The target is an ArsR family transcriptional regulator from a Candidatus Aminicenantes bacterium.

Target sequence: MAMKERVPRAQVVKIARKLKALSHPERLRIVLELMKKECCVGELQKCVALSQPHVSQSLRILKQAGIVAGRRVERRICYRVKDPETEGMIKLLFEKGKGVGKKRGRK

Starting binder sequence: GMSLKEEFESIRRDLKKFVKTGDSGDAMKEAKRVIRDLRKYVKNNDDDDVDDAFNVANHLEEFRKSKGDKKKMLKLAKDIAQFLSLIIKDLN

Predicted starting complex, target first:
Amino acid sequence: MAMKERVPRAQVVKIARKLKALSHPERLRIVLELMKKECCVGELQKCVALSQPHVSQSLRILKQAGIVAGRRVERRICYRVKDPETEGMIKLLFEKGKGVGKKRGRK
Amino acid sequence: GMSLKEEFESIRRDLKKFVKTGDSGDAMKEAKRVIRDLRKYVKNNDDDDVDDAFNVANHLEEFRKSKGDKKKMLKLAKDIAQFLSLIIKDLN
């Protein structure tokens, strides 16, 4: 008989913090861009129509939630998604919503 | 000299003053000084605050380069001040 494992309280809190960090449309959009490739603040600004300080603020929130990691490259910081749980969740939500695997016919 | 927190508080005050009054003179002078100090901090340290110092310095450079474009200066000042408020909260 396999026993169901109870989810630890710490894990529930950790996942809730990730969900809270992702619940803002601007931060979600930034994560979508970072899933395509590693980006610096200036590159993200062009994609999400926010000022660079606003992008930095969003990245800081995502970093504190463990979703992204920064890497210093010369005079820039470049970011990537480092959290497999977030990647999996985003793929599920956005690939299913796009009708993955189906071609649209005329109605 | 000034601590990282004191540096951030000083420039945030001057940026907020610019947003309120439209007079950027103090903010421009303070930004120049703070950029210099933050670049020195980044060069001499390898802690978690280095990324904040690095990003703030870059944004203040952008603010100074926007001189002559009041709409852009105001937007940057508001957004940098907001970013600084988040950072300062964590330094307490």
């Amino acid at each position: 008989m396999a026993m169901k494992e109870r989810v630890p309280r710490a894990q529930v809190v950790k996942i809730a913090r990730k969900l809270k960090a992702l619940s803002h449309p601007e931060r979600l959009r930034i994560v979508l861009e970072l899933m395509k490739k590693e980006c610096c603040v200036g590159e993200l600004q062009k994609c999400v129509a926010l000022s660079q300080p606003h992008v930095s603020q969003s990245l800081r929130i995502l970093k504190q939630a463990g979703i992204v990691a920064g890497r210093r490259v010369e005079r820039r910081i470049c970011y990537r998604v480092k959290d497999p749980e977030t990647e999996g969740m985003i793929k599920l939500l956005f690939e299913k919503g796009k009708g993955v695997g189906k071609k649209r016919g005329r109605k | 000299g000034m601590s990282l927190k004191e540096e951030f508080e000083s420039i945030r005050r001057d940026l907020k003053k610019f947003v309120k009054t439209g007079d950027s003179g103090d903010a421009m002078k303070e930004a120049k000084r703070v950029i210099r100090d933050l670049r020195k901090y980044v060069k001499n340290n390898d802690d978690d605050d280095v990324d904040d110092a690095f990003n703030v310095a870059n944004h203040l450079e952008e603010f100074r380069k926007s001189k002559g474009d009041k709409k852009k200066m105001l937007k940057l000042a508001k957004d940098i001040a907001q970013f600084l408020s988040l950072i300062i909260k964590d330094l307490n």

All structures and binding changes described here come from computational prediction, not from measurement.

## Design 1: D52L+F54Y+F83L

Binder D52 forms a salt bridge with target R60. In the binder's third helix, F54 rests on target R75, R76 and I77, and in its fourth, F83 covers target S56, Q57 and R60. The design ranks far lower and has no reliable pose. Losing a charge pair and an aromatic ring around R60 could explain this, but the substitutions cannot be separated.

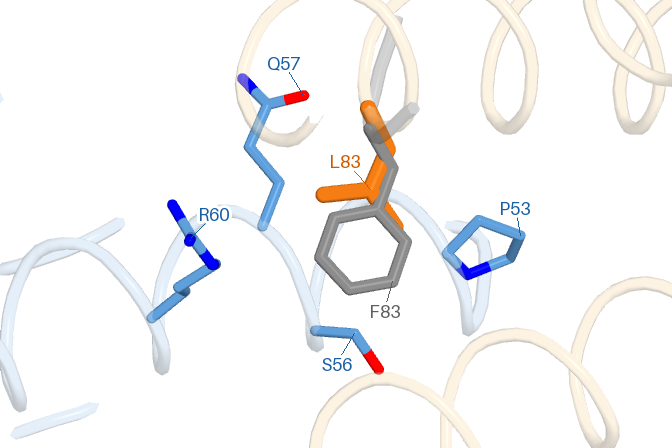
F83L overlaid on the parent's pose near target S56, Q57 and R60, with the old side chain gray, the new one orange and target residues blue. Throughout, dashed lines are the polar contacts of just the one model drawn; the text counts only contacts that most of the models share.

## Design 2: D51E+H59N

Binder D51 pairs with target K63 and R72 and touches I77, while binder H59 lies against target Q52 and P53 and hydrogen-bonds to S56. The modelled interface improves, and this becomes the parent sequence. E51 gives up R72 but keeps K63 and adds a hydrogen bond to target Y79, probably through its longer reach. Binder N59 and the backbone of N58 both hydrogen-bond to target Q52, so either substitution may account for the gain.

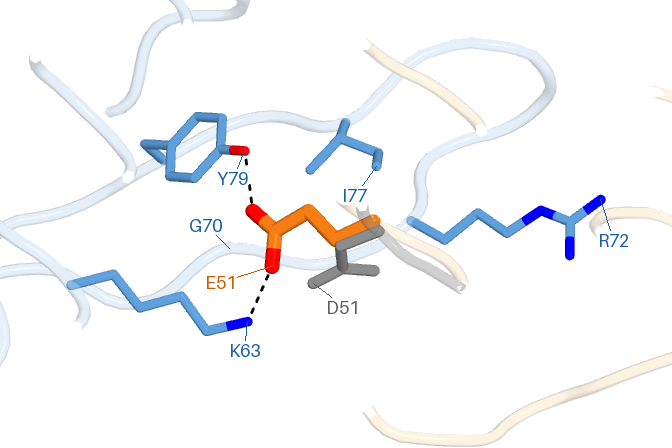
D51E with target K63, R72, I77 and Y79.

## Design 3: D52T+F83L

Binder D52 and F83 both meet target R60, one through charge and the other through packing. The result is a large predicted loss, with no dependable placement of the binder. As in design 1, both partners of this arginine change together, which may leave it poorly supported.

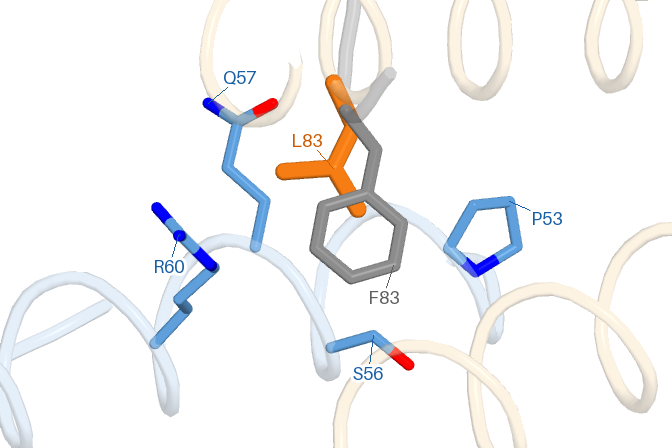
F83L overlaid on the parent's pose beside target S56, Q57 and R60.

## Design 4: E51Q+F83Y+L86F

Binder E51 bonds to target K63 and Y79, F83 spans target S56, Q57 and R60, and L86 touches target I61. This combination is predicted to weaken binding. Q51 hydrogen-bonds to target K63 and the G70 backbone but loses the salt bridge and the Y79 bond. Because Y83 preserves the ring's contacts and F86 adds target Q57, the missing charge is a plausible, though unisolated, cause.

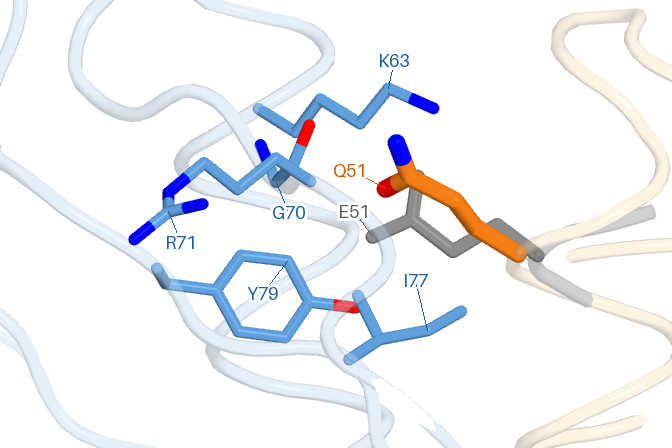
E51Q with target K63, G70, I77 and Y79.

## Design 5: E51M+D79Y

Binder E51 holds target K63 and Y79, and binder D79 hydrogen-bonds to target S51 beside P53. The design ranks far worse, and its pose is uncertain. Methionine cannot replace glutamate's polar bonds, and tyrosine may be too bulky for the aspartate's place.

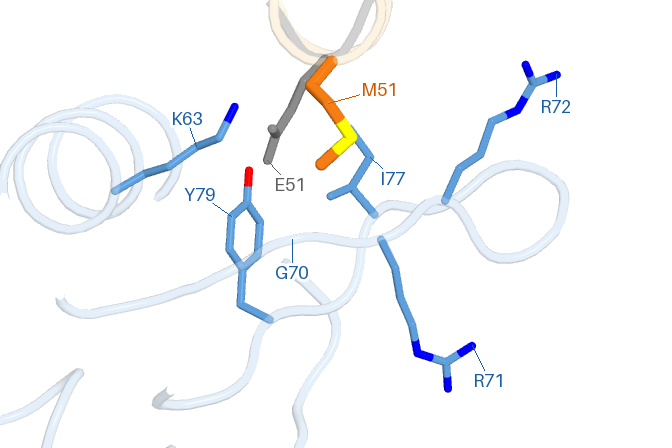
E51M with target K63, R72, I77 and Y79.

## Design 6: E51N+N58Y+F83L

Binder E51 pairs with target K63, the N58 backbone bonds to target Q52, and F83 sits against target S56, Q57 and R60. The modelled interface deteriorates sharply, leaving no trustworthy pose. Asparagine lacks glutamate's charge and reach, and F83L has now appeared repeatedly in large losses, though never alone.

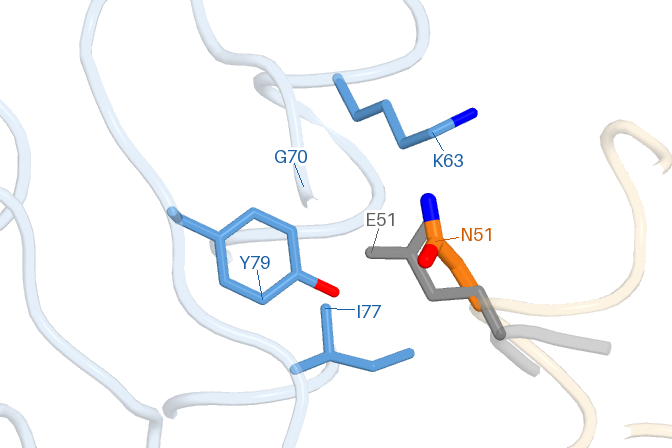
E51N with target K63, I77 and Y79.

## Design 7: E51N+F83K

The residues replaced are binder E51, the partner of target K63 and Y79, and binder F83, which lies against target R60. Again the predicted loss is large and the binder cannot be placed reliably. Besides the loss of the acid at 51, a lysine near R60 would be expected to introduce repulsion.

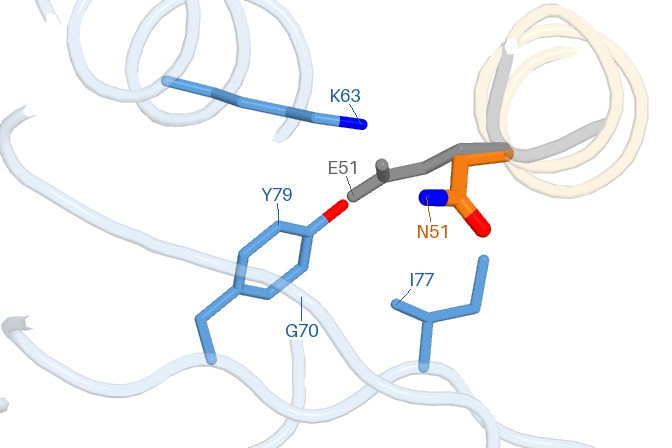
E51N overlaid on the parent's pose near target K63, I77 and Y79.

## Design 8: N59Q+I87D

Binder N59 hydrogen-bonds to target Q52 and touches P53, while binder I87 leans on target R60. This design ranks far lower, without a settled pose. An acid near arginine looks attractive, but aspartate removes nonpolar surface and may crowd binder D52 and D90 with like charge. The longer amide at 59 could also fit poorly.

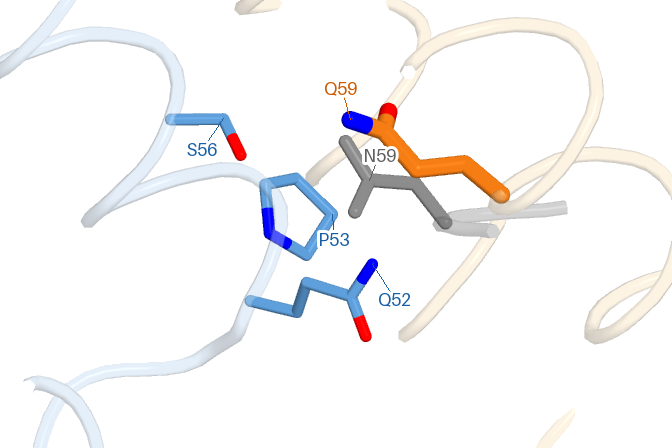
N59Q with target Q52, P53 and S56.

## Design 9: N58Q+L76A

Binder N58 makes a backbone hydrogen bond with target Q52, and binder L76 rests against target P53. The pair is predicted to weaken binding. Q58 only grazes Q52, and A76 has no consistent contact with the target. Thinner contact around Q52 and P53 is the likely cost, despite a new contact between binder L86 and target Q57.

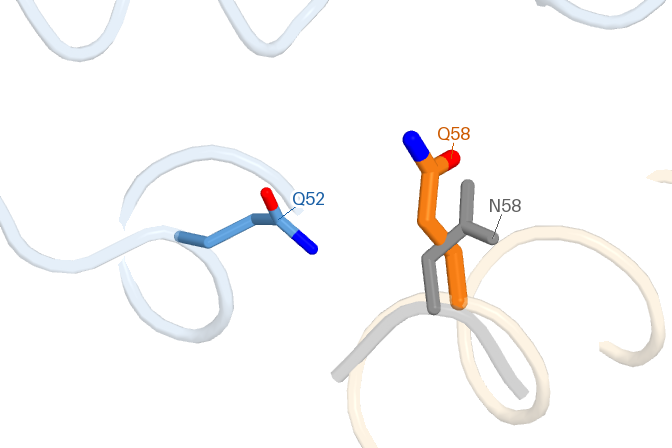
N58Q beside target Q52.

## Design 10: N58K+L86F

Binder N58 meets target Q52 through its backbone, and binder L86 contacts target I61. The design ranks worse. Yet K58 keeps the backbone bond, F86 reaches target Q57 as well as I61, and binder D90 gains a hydrogen bond to target Q64. The contacts do not explain the loss.

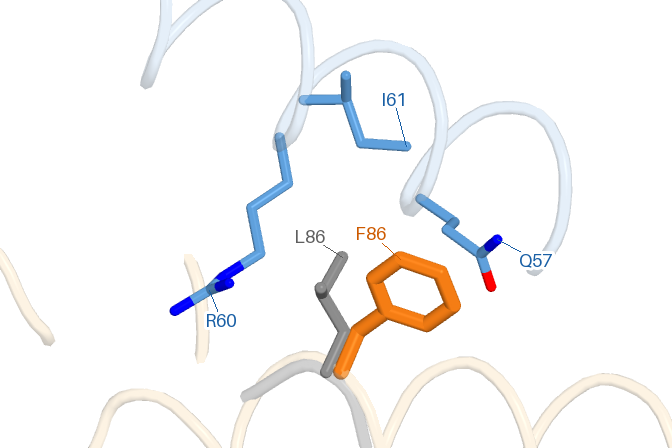
L86F with target Q57, R60 and I61.

## Design 11: D52T+E62L

Binder D52 is salt-bridged to target R60, whereas binder E62 only brushes target Q52. The outcome is a predicted loss. T52 retains just a hydrogen bond to R60, and L62 settles against Q52 while binder N58 loses its bond there. The missing charge pair probably matters. D52T keeps a pose here, which suggests that F83L contributed to the larger loss in design 3.

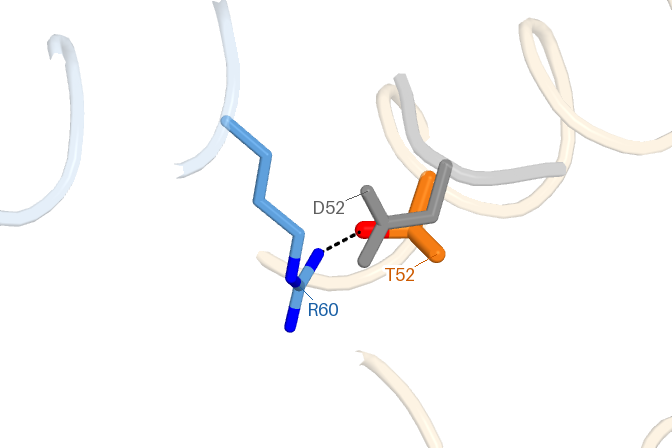
D52T beside target R60.

## Design 12: L76W+Q82K

Binder L76 touches target P53, and binder Q82 lies along target Q57. The modelled interface deteriorates greatly. W76 covers target Q52 as well as P53, but K82 scarcely reaches Q57, and the hydrogen bonds from binder E51 to target Y79 and from binder N58 to target Q52 disappear. Tryptophan's bulk may shift the binder, or lysine may be unwelcome on this basic surface.

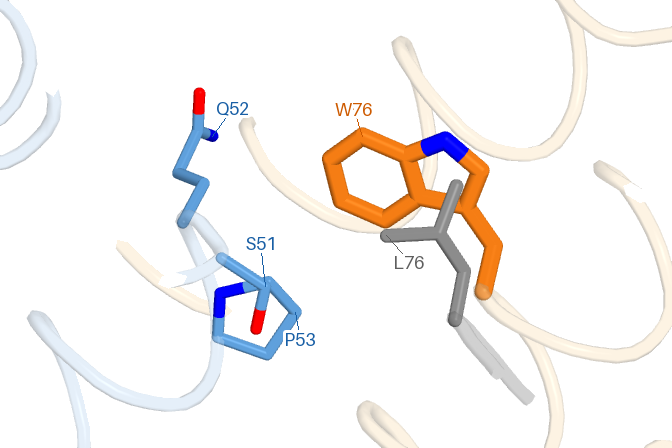
L76W with target S51, Q52 and P53.

## Design 13: N55Q+I80L

Binder N55 touches target S56 and hydrogen-bonds to target Y79, while binder I80 contacts target P53. This design is predicted to strengthen binding and becomes the parent sequence. Q55 hydrogen-bonds to both S56 and Y79 and reaches target I77, while L80 stays on P53. Binder F54 also picks up target R72, and binder N58 bonds to the target R75 backbone. The longer amide, linking the target's helix and strand, is the likelier contributor, although it is not tested alone.

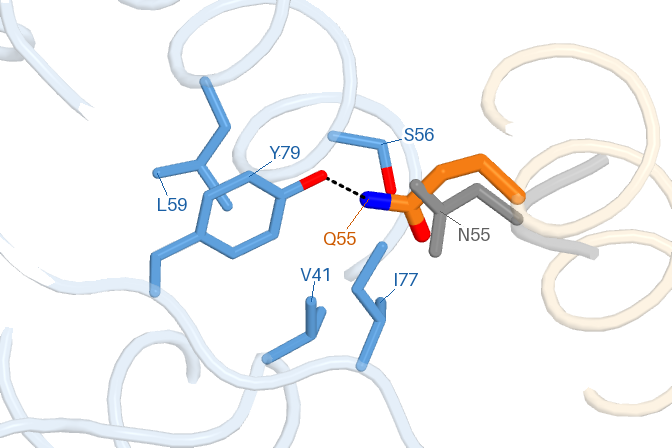
N55Q with target V41, S56, I77 and Y79.

## Design 14: F54E+Q55F

Binder F54 lies across target R72, R75, R76 and I77, next to the bonds from binder Q55 to target S56 and Y79. The design ranks far lower, and no convincing pose emerges. Despite the nearby arginines, glutamate may be a poor replacement for nonpolar packing, and phenylalanine cannot make the amide's hydrogen bonds.

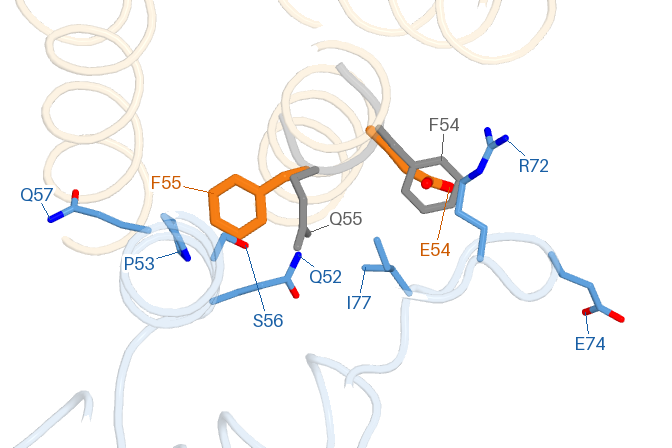
F54E and Q55F overlaid on the parent's pose near target S56, R72 and I77.

## Design 15: V50A+F54M+L76D

Binder V50 just grazes target R72, F54 covers target R72 and R75 to I77, and L76 meets target P53. This is a predicted gain, and all three substitutions enter the parent sequence. M54 keeps every partner but R76, while A50 and D76 make only marginal contact. Binder V42 and N45 gain backbone hydrogen bonds with target R72, and binder D48 pairs with target K63. Slimmer side chains at 50 and 54 may let the binder settle closer. The gain also shows that leucine at 76 is dispensable in this combination.

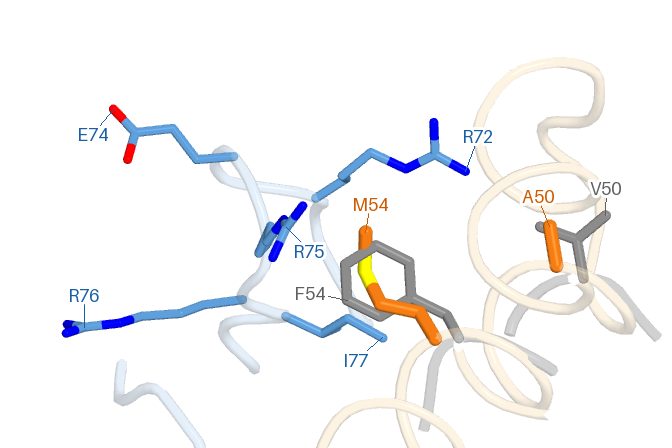
V50A and F54M with target R72, R75, R76 and I77.

## Design 16: D46M+L80F

Binder D46, in a loop, forms a salt bridge with target R72, and binder L80 contacts target P53. Predicted binding is essentially unchanged, so the parent sequence stays. M46 lies against R72 and F80 remains on P53, while binder N58 loses its bond to target Q52. Both positions seem tolerant, although opposing effects could be cancelling.

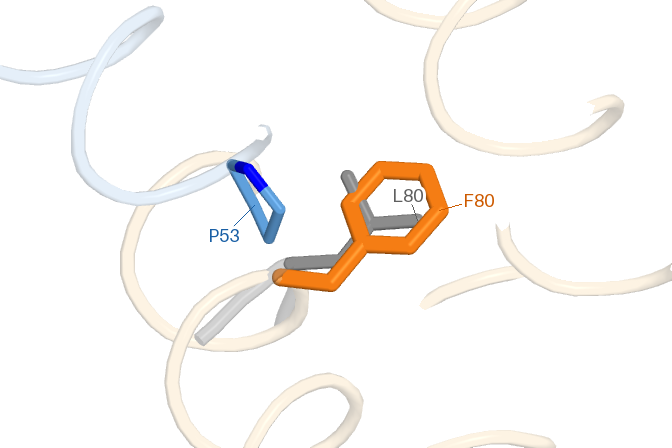
L80F beside target P53.

## Design 17: Q55N+F83D

Binder Q55 bonds to target S56 and Y79 and touches I77, while binder F83 covers target S56, Q57 and R60. The design ranks far worse. N55 loses the S56 hydrogen bond and the I77 contact, and D83 touches only Q57. Binder D52, D79 and L86 also lose packing against target R60, P53 and I61, respectively. Since earlier parents accommodate N55, removal of the ring is probably the larger problem.

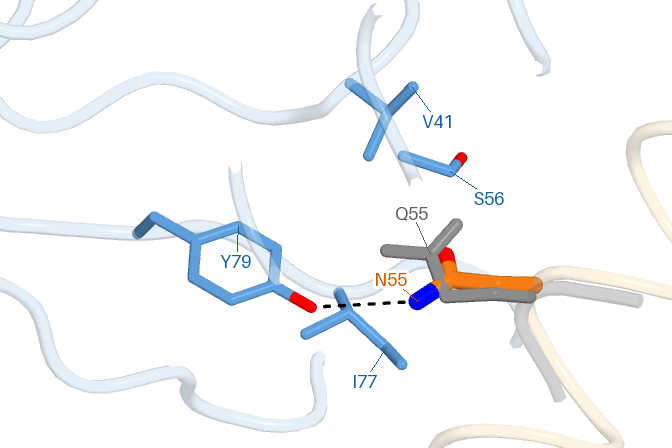
Q55N with target V41, S56, I77 and Y79.

## What the predictions favor

The best design overall is design 15, which carries V50A+D51E+F54M+N55Q+H59N+L76D+I80L. It ranks far higher than the starting binder and has a confidently predicted interface.

Final binder sequence: GMSLKEEFESIRRDLKKFVKTGDSGDAMKEAKRVIRDLRKYVKNNDDDDAEDAMQVANNLEEFRKSKGDKKKMLKDAKDLAQFLSLIIKDLN

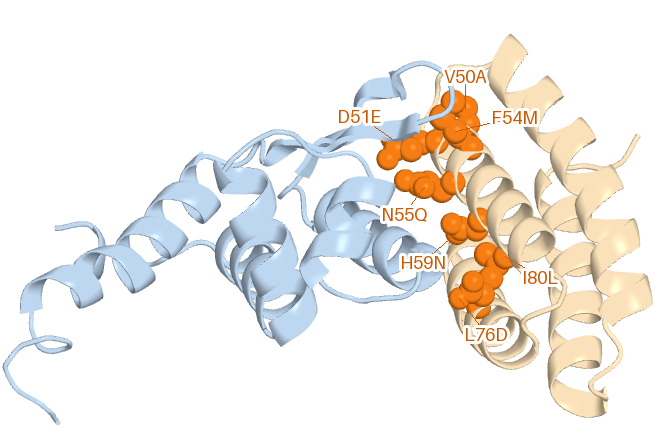
The final complex, with the target pale blue, the binder pale orange and side chains that differ from the start as orange spheres.

The predictions favor a binder that surrounds this target's basic residues with acids while keeping nonpolar packing beside them. On the binder's third helix, that means glutamate at 51 for target K63 and Y79, aspartate at 52 for target R60, and glutamine at 55 to link target S56 and Y79. Methionine or phenylalanine suits 54, against target R72, R75 and I77, and asparagines at 58 and 59 serve target Q52. On the fourth helix, they favor phenylalanine at 83 over target S56, Q57 and R60, supported by L86 on target I61, I87 and D90 at target R60, and D79 at target S51. Binder positions 46, 50 and 80 appear more forgiving.

Every design that removes the acid at binder 51 or 52, or replaces N58, ranks lower, and every one without an aromatic ring at 83 ranks far lower. Acids in place of the nonpolar residues at 54 and 87, lysine at 82, and larger rings at 76, 79 and 86 also appear only in predicted losses. These are the changes to avoid, with the caution that each is seen only alongside other substitutions.